A binder for this site has to cover a surface where nonpolar side chains lie among lysines, an arginine and many hydrogen-bonding groups. Shielding the nonpolar parts from water is favorable, but burying polar groups without partners has a cost. The target is a DUF3168 domain-containing protein from Eubacteriales, and the binder is an 85-residue helical minibinder.

Target sequence, possibly one domain of the protein: MLSVWNKVNKRMMQKLKTDPDAPYPKLYLTSTDLSGAPTQLPCLYIKSLGEPTTGRDFQNTQCYITSTIELHAYSAASPNGSQTEARKIMDAAGDVMLGMGYELIAGPYPDNREYFRIIARFRRIVGDGDEL

Starting binder: HDEEEDEDLENLSNREMVEYLQREIKKFKDNGDVEDMEKAKEIIKKRFRYDDDDDDDDDDEEDEELWEIMMELFNEIEFLLNEAQ

The two are predicted to dock like this:
Amino acid sequence: MLSVWNKVNKRMMQKLKTDPDAPYPKLYLTSTDLSGAPTQLPCLYIKSLGEPTTGRDFQNTQCYITSTIELHAYSAASPNGSQTEARKIMDAAGDVMLGMGYELIAGPYPDNREYFRIIARFRRIVGDGDEL
Amino acid sequence: HDEEEDEDLENLSNREMVEYLQREIKKFKDNGDVEDMEKAKEIIKKRFRYDDDDDDDDDDEEDEELWEIMMELFNEIEFLLNEAQ
């Protein structure tokens, strides 16, 4: 079965948080469904919008999926955070997605509430044997 | 207890890692020992730093679930440590 969701989660954790040169070692990075506002800030929420099968070759020996990922970057209200912090987190997360071959298909755009939030969507068609 | 060294903890299987982290979280909630929780934090942090060259990219359904659980346990450990400080 072709799936890339866990590989996206691992790469984001590595590049943003756990690698020695990661820019945001204290970032609350989660892929679990948020039922409301995040409990820790700053936060990056990585949401899969699905990985539907989108193609097979003529031998029916390969399939393609379309992986769509929605990123939500959060920062606290002033003075403990800023829209600039949320944007910088999104820029770094977006660079990781682009490095995995995803294409930005929506955003980044602000969706501010009692805290700053920026949302973007990324999409890639992934075939068997493609690397991330 | 049969815990020996930090290096043995770093070599746990994914399932064993989940069980270790869950046990350490329960102990921290009971006794508040920051040093043991900081140790657990460093162990799981190393688990995320590198792909295993011997087993890379062959994720099955159980490994996918264990990685999600470990990510959530890491988040909980960081939350608890932050509240303790």
């Amino acid at each position: 079965m072709l799936s890339v969701w866990n590989k996206v989660n691992k790469r984001m954790m590595q590049k943003l948080k756990t690698d020695p040169d990661a820019p945001y070692p204290k970032l609350y990075l989660t892929s679990t469904d948020l039922s409301g506002a995040p409990t820790q800030l700053p936060c990056l929420y990585i949401k899969s919008l699905g990985e539907p099968t989108t193609g097979r070759d003529f031998q029916n020996t390969q399939c393609y999926i379309t992986s769509t990922i929605e990123l939500h970057a959060y920062s606290a209200a002033s003075p403990n955070g800023s829209q600039t912090e949320a944007r910088k987190i999104m820029d770094a997360a977006g660079d990781v997605m682009l490095g995995m071959g995803y294409e930005l298909i929506a955003g980044p755009y602000p969706d501010n509430r009692e805290y700053f939030r920026i949302i973007a969507r990324f999409r890639r068609i992934v075939g068997d044997g493609d690397e991330l | 207890h049969d815990e020996e060294e930090d290096e043995d903890l770093e070599n746990l299987s994914n399932r064993e890692m989940v069980e270790y982290l869950q046990r350490e979280i329960k102990k921290f909630k009971d006794n508040g020992d920051v040093e043991d929780m900081e140790k657990a934090k460093e162990i799981i942090k190393k688990r995320f730093r590198y792909d295993d060259d011997d087993d890379d990219d062959d994720d099955d359904e159980e490994d996918e679930e264990l990685w999600e659980i470990m990510m959530e346990l890491f988040n909980e450990i960081e939350f608890l440590l932050n509240e303790a400080q």

All structures and outcomes here are computational estimates, and none has been measured. Each trial makes substitutions in the current lead, the best binder so far, and they are carried forward only if the variant scores above it.

## Trial 1: K45V/E72G

Q: Binder K45, in helix 3, rests against target T18, while binder E72, in helix 4, hydrogen-bonds to target T30 and T32. What does K45V/E72G do?

A: The pair is predicted to be tolerated, without gain. V45 only grazes target T18, and G72 has no lasting contact. The glutamate's hydrogen bonds appear dispensable here, perhaps because water can replace them.

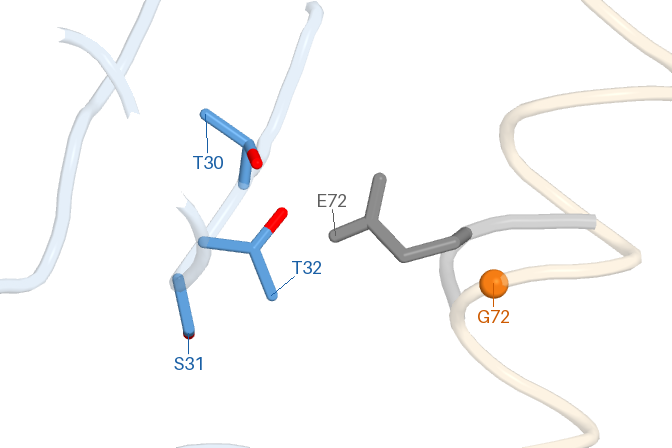
E72G near target T30, S31 and T32, with the old side chain in gray, the new in orange and target residues in blue. In every panel, a dashed line is a polar contact in that particular model; the text follows the consensus of the predictions, so the two can differ.

## Trial 2: E68Q/F79W

Q: In binder helix 4, E68 brushes target W5 and F79 lies against target Q40. How does E68Q/F79W fare?

A: The modelled interface is about as good as before. Q68 settles against target W5 and W79 still meets target Q40, so neither the closer contact nor the larger ring brings an evident benefit.

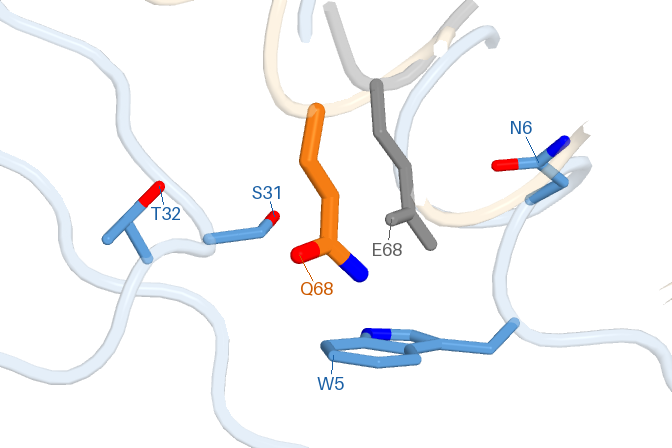
E68Q beside target W5, N6, S31 and T32.

## Trial 3: E65R/E78K

Q: Binder E65 has no stable target partner, whereas E78 forms a salt bridge with target K17. What follows when E65R/E78K reverses both helix 4 charges?

A: The variant is less likely to bind, by the model, and has no reliable bound arrangement. Repulsion between binder K78 and target K17 is a plausible cause, although E65R may contribute.

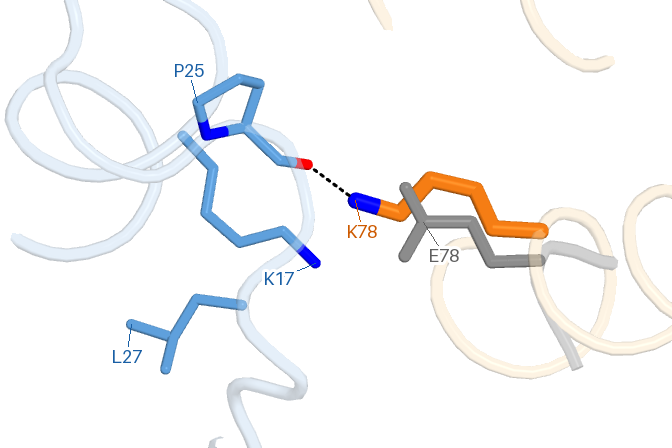
E78K with target K17, P25 and L27.

## Trial 4: D59S/E78D

Q: Binder D59 sits in a loop without steady target contact. What happens when D59S/E78D removes its charge and shortens the acid paired with target K17?

A: The combination is predicted to be damaging. The binder cannot be placed with confidence, so contacts offer no explanation. Aspartate may reach the lysine less easily, but either substitution could be responsible.

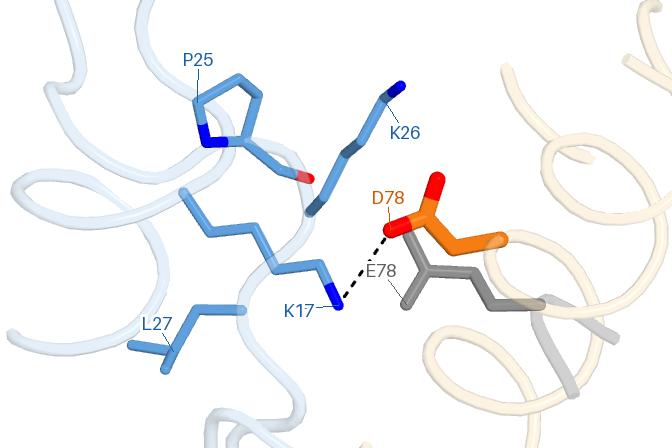
E78D near target K17, P25, K26 and L27.

## Trial 5: F79R

Q: The ring of binder F79 leans on target Q40. What is the effect of a positive side chain there, F79R?

A: The variant scores about level with the current lead. R79 keeps the contact, though binder R49 loses its hydrogen bond to the target T18 backbone. Position 79 apparently does not need an aromatic ring.

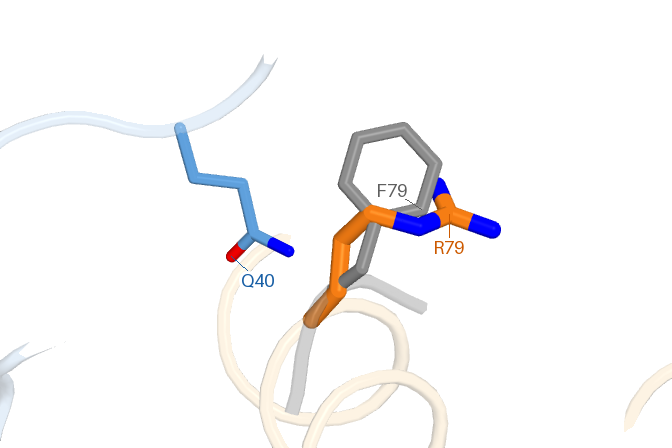
F79R next to target Q40.

## Trial 6: K45V/N75S

Q: Binder K45 touches target T18. In helix 4, binder N75 lies against target Y28 and hydrogen-bonds to the target L29 backbone. How does K45V/N75S compare?

A: It is predicted to be tolerated, and the starting binder remains the current lead. S75 keeps only the Y28 contact, and V45 hardly reaches T18. New backbone hydrogen bonds, from binder F48 to target T18 and binder Y50 to target D19, may offset the losses.

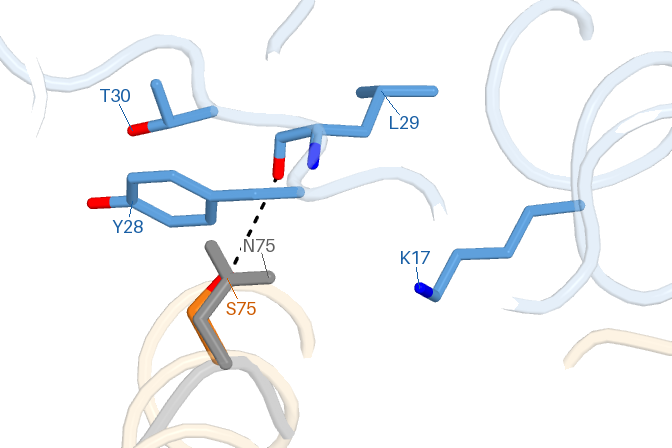
N75S among target K17, Y28, L29 and T30.

## Trial 7: D52A

Q: Binder D52, in helix 3, makes no persistent contact with the target. What comes of trimming it with D52A?

A: The modelled interface improves, and this variant becomes the current lead. A52 nestles against target K10 and Q14 and forms a backbone hydrogen bond with target R11. Binder R49 gains a backbone hydrogen bond to target T18, and binder D53 a hydrogen bond to target Q14. Alanine is small, favors helices and is cheaper to bury than aspartate, which probably lets helix 3 sit closer.

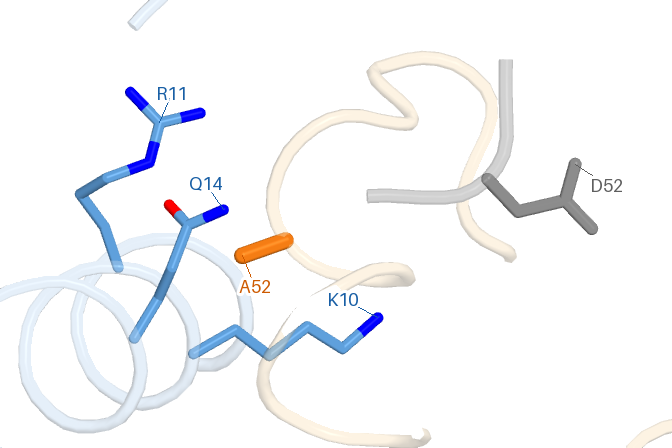
D52A by target K10, R11 and Q14, with the old binder superimposed on the new pose.

## Trial 8: K45G/R49M

Q: Binder K45 contacts target T18. One turn along, R49 hydrogen-bonds with target Q14 and T18 and lies across T18, D19 and P20. What does K45G/R49M do?

A: The variant scores far below the current lead, with no dependable pose. Methionine lacks arginine's charge and side-chain hydrogen-bond donors, and glycine may loosen helix 3. Their effects cannot be separated here.

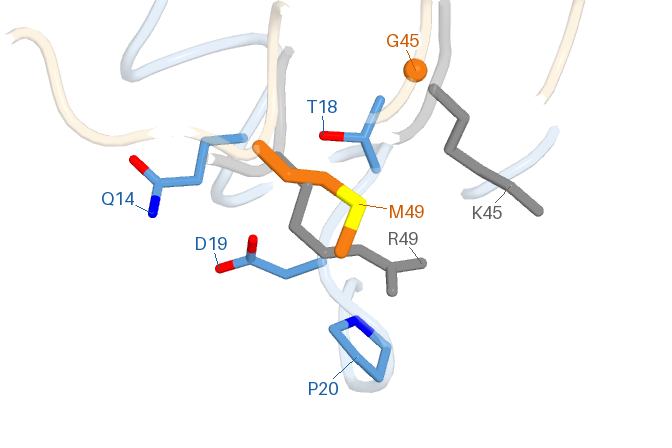
K45G/R49M with target Q14, T18, D19 and P20.

## Trial 9: L9R/F48L

Q: Binder L9, in helix 1, has no regular target contact, while F48, in helix 3, presses on target M13 and T18. How does L9R/F48L fare?

A: It is predicted to be advantageous, and both substitutions are carried forward. L48 touches just target M13, and R9 finds no steady partner. Binder R49 trades a hydrogen bond to the target T18 backbone for a salt bridge with target D19. Binder W67 leaves target N6 and gains N9 and M13, while binder D51 loses a salt bridge to target K10. The smaller leucine may let its neighbors resettle, though an indirect effect of L9R remains possible.

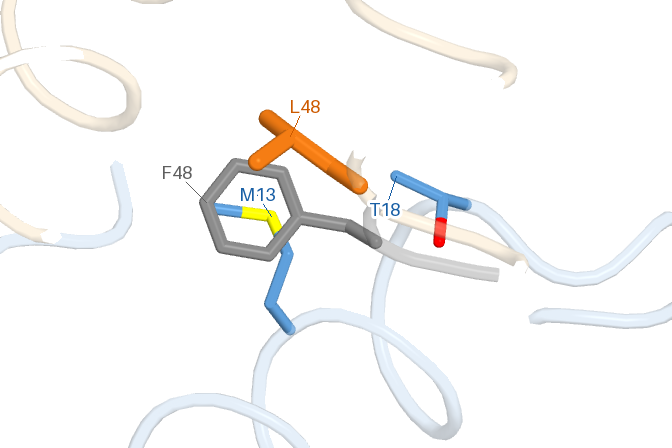
F48L beside target M13 and T18.

## Trial 10: D51Q

Q: Binder D51, in helix 3, now only skims target K10. What happens with a longer, neutral side chain, D51Q?

A: The modelled interface deteriorates. Q51 skims K10 just as lightly, but target R11 loses its backbone hydrogen bond with binder A52 and its salt bridge with binder D53. Binder M71 also parts from target N9. The aspartate may help position the helix through longer-range attraction to this positive patch.

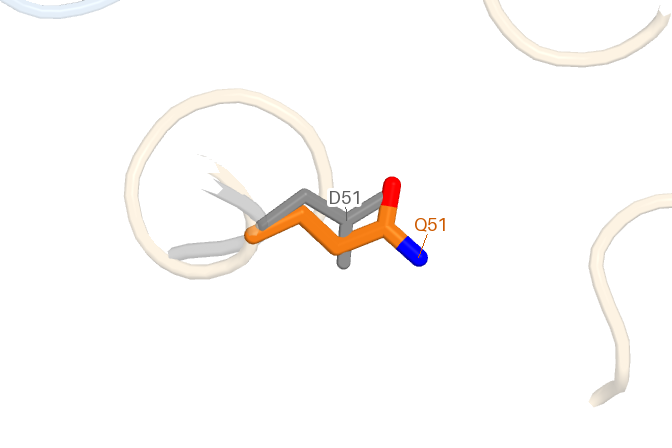
D51Q, with no target residue near enough to show.

## Trial 11: E78D

Q: Binder E78 still pairs with target K17. What does E78D do alone?

A: It is predicted to be damaging. D78 retains the salt bridge, while binder R49 loses its packing against target D19. Charge alone seems insufficient, and the shorter side chain may reach the lysine only at some cost to the fit elsewhere.

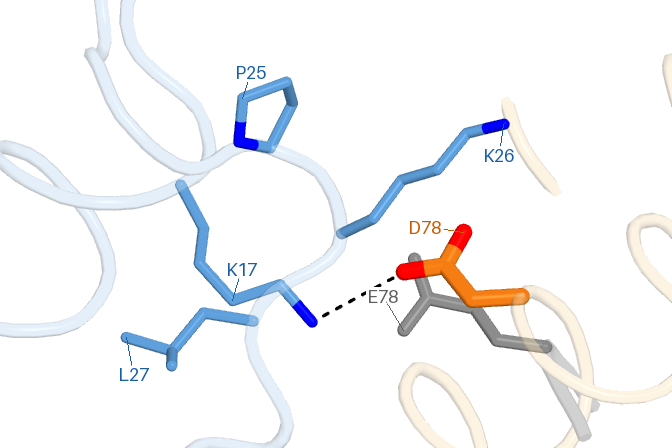
E78D alongside target K17, P25, K26 and L27.

## Trial 12: D59F/F79E

Q: In the current lead, binder loop residue D59 forms a salt bridge with target K10, and binder F79 meets target Q40. What follows from D59F/F79E?

A: By the model, the variant is much less likely to bind, and no trustworthy pose emerges. Phenylalanine cannot make the salt bridge, which may explain the loss, but an acid at position 79 could also be unfavorable.

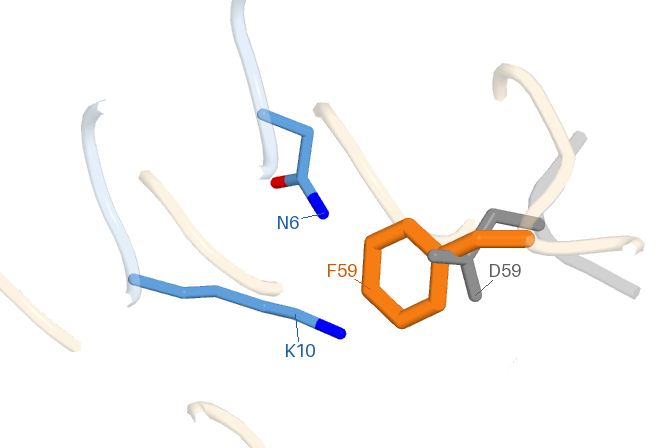
D59F near target N6 and K10.

## Trial 13: D55M

Q: Binder D55, another loop acid, has no consistent target contact. How does the nonpolar substitution D55M compare?

A: The variant scores above the current lead and replaces it. M55 lies along target K7 and R11, although binder D53 loses its salt bridge to R11. Lysine and arginine carry their charges on hydrocarbon stems, and flexible methionine probably gains by covering these.

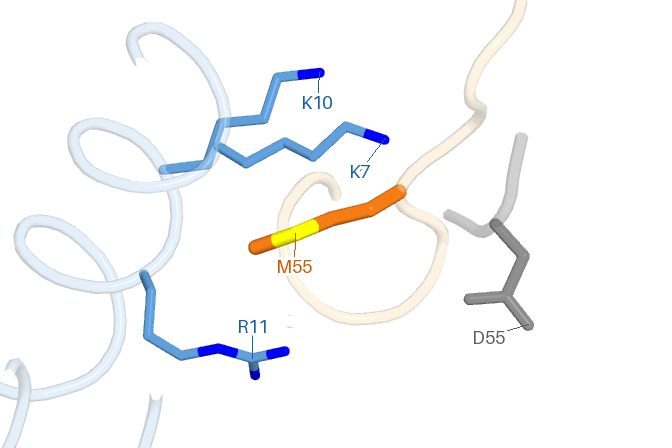
D55M with target K7, K10 and R11.

## Trial 14: D53E/M55S

Q: Binder D53, in helix 3, hydrogen-bonds to target Q14, and binder M55 covers target K7 and R11. What does D53E/M55S do?

A: The modelled interface deteriorates sharply. Neither new residue holds a target contact. Binder R49 loses its backbone hydrogen bond to target Q14 and its salt bridge to target D19, and binder D59 its bridge to target K10. The two original side chains may together steady this whole stretch.

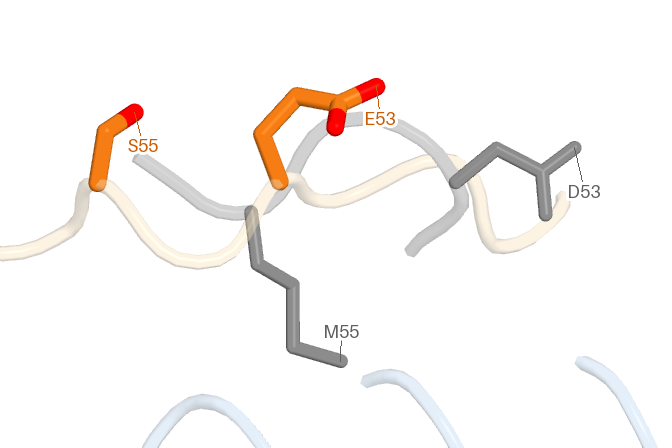
D53E/M55S, with the old binder superimposed on the new pose and no target residue close enough to show.

## Trial 15: M55S/E64Q

Q: Binder M55 rests on target K7 and R11, and binder E64, in helix 4, on target N6. How does M55S/E64Q fare?

A: It scores below the current lead. Q64 preserves the N6 contact, whereas S55 makes no lasting one. Losing methionine is the likelier cause, though it is not isolated. The steeper fall in trial 14 suggests that D53E carries its own cost.

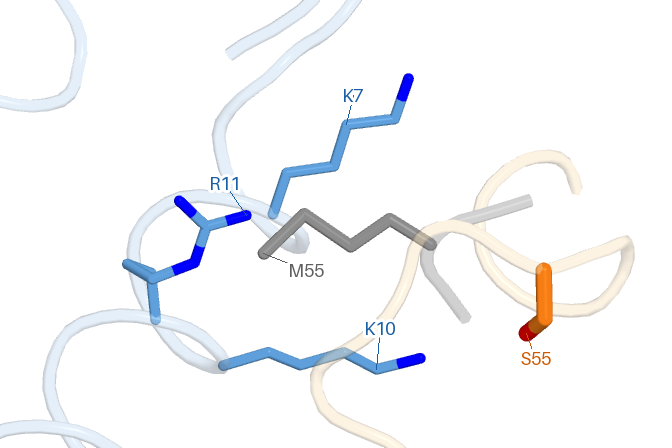
M55S by target K7, K10 and R11.

## Trial 16: L48E/R49G

Q: Binder L48 touches target M13, while binder R49 engages target Q14, T18, D19 and P20. What is the result of L48E/R49G?

A: The pair is predicted to be severely damaging, leaving the binder's placement uncertain. Glutamate would put a charge against nonpolar M13, and glycine removes arginine's packing and salt bridge. Either could account for the decline.

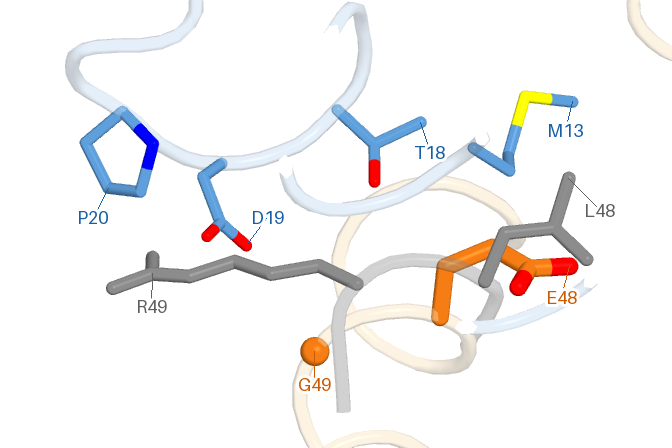
L48E/R49G near target M13, T18, D19 and P20.

## Trial 17: W67F/E68L

Q: In helix 4, binder W67 sits against target N9, K10 and M13, and binder E68 now hydrogen-bonds to target W5. What does W67F/E68L do?

A: The variant is more likely to bind, by the model, and becomes the current lead. F67 fits against target N6, N9 and K10, while L68 makes nonpolar contact with target W5. The smaller ring may fit better, and leucine may suit the target's indole, but neither can be credited alone.

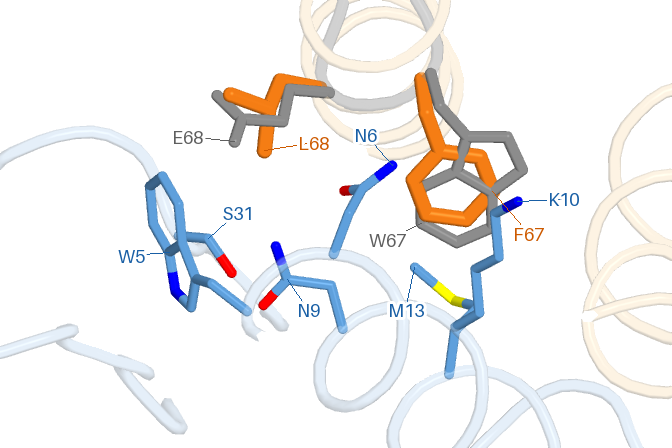
W67F/E68L among target W5, N6, N9, K10, M13 and S31.

## Trial 18: K45R

Q: Binder K45 still leans on target T18. What happens with K45R, which keeps the positive charge?

A: It is predicted to be tolerated, with no advantage, and is not kept. R45 makes the same contact, suggesting that the type of positive group matters little here.

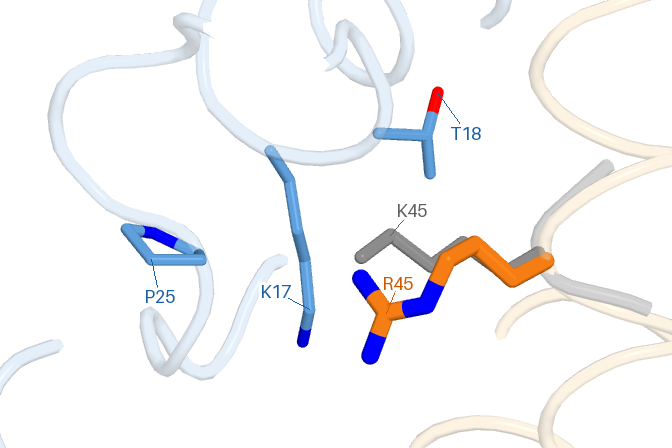
K45R beside target K17, T18 and P25.

## The final design

The best design comes from trial 17 and carries L9R/F48L/D52A/D55M/W67F/E68L. It scores far above the starting binder, and its interface is predicted with confidence.

Final binder: HDEEEDEDRENLSNREMVEYLQREIKKFKDNGDVEDMEKAKEIIKKRLRYDADDMDDDDDEEDEELFLIMMELFNEIEFLLNEAQ

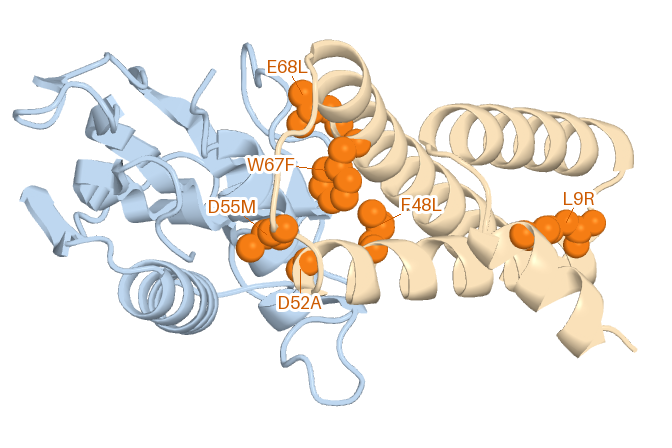
The final complex, with the target in pale blue, the binder in pale orange and side chains that differ from the start as orange spheres.

## What this target wants

Along binder helix 3 and the following loop, the predictions favor compact or flexible nonpolar side chains: alanine at 52 against target K10, R11 and Q14, and methionine at 55, which ends up against target K7 and K10. Leucine at 48, introduced together with L9R, covers target M13. Around these, the favored design keeps binder R49 paired with target D19, binder D53 with target Q14, and binder D59 with target K10. Aspartate is also preferred to glutamine at 51, despite little direct contact.

On helix 4, the predictions favor binder F67 and L68 as a pair, facing target W5, N6, N9 and K10, and a full-length glutamate at 78 for target K17. Binder M71 and F74 also cover target M13, but no trial tests them. Binder positions 45, 72, 75 and 79 each accept at least one alternative.

The predictions argue against shortening binder E78. Less certainly, because the substitutions come in pairs, they also disfavor reversing its charge, lengthening D53, removing the side-chain contacts of R49, M55 or D59, placing an acid at 48 or 79, and putting glycine into helix 3.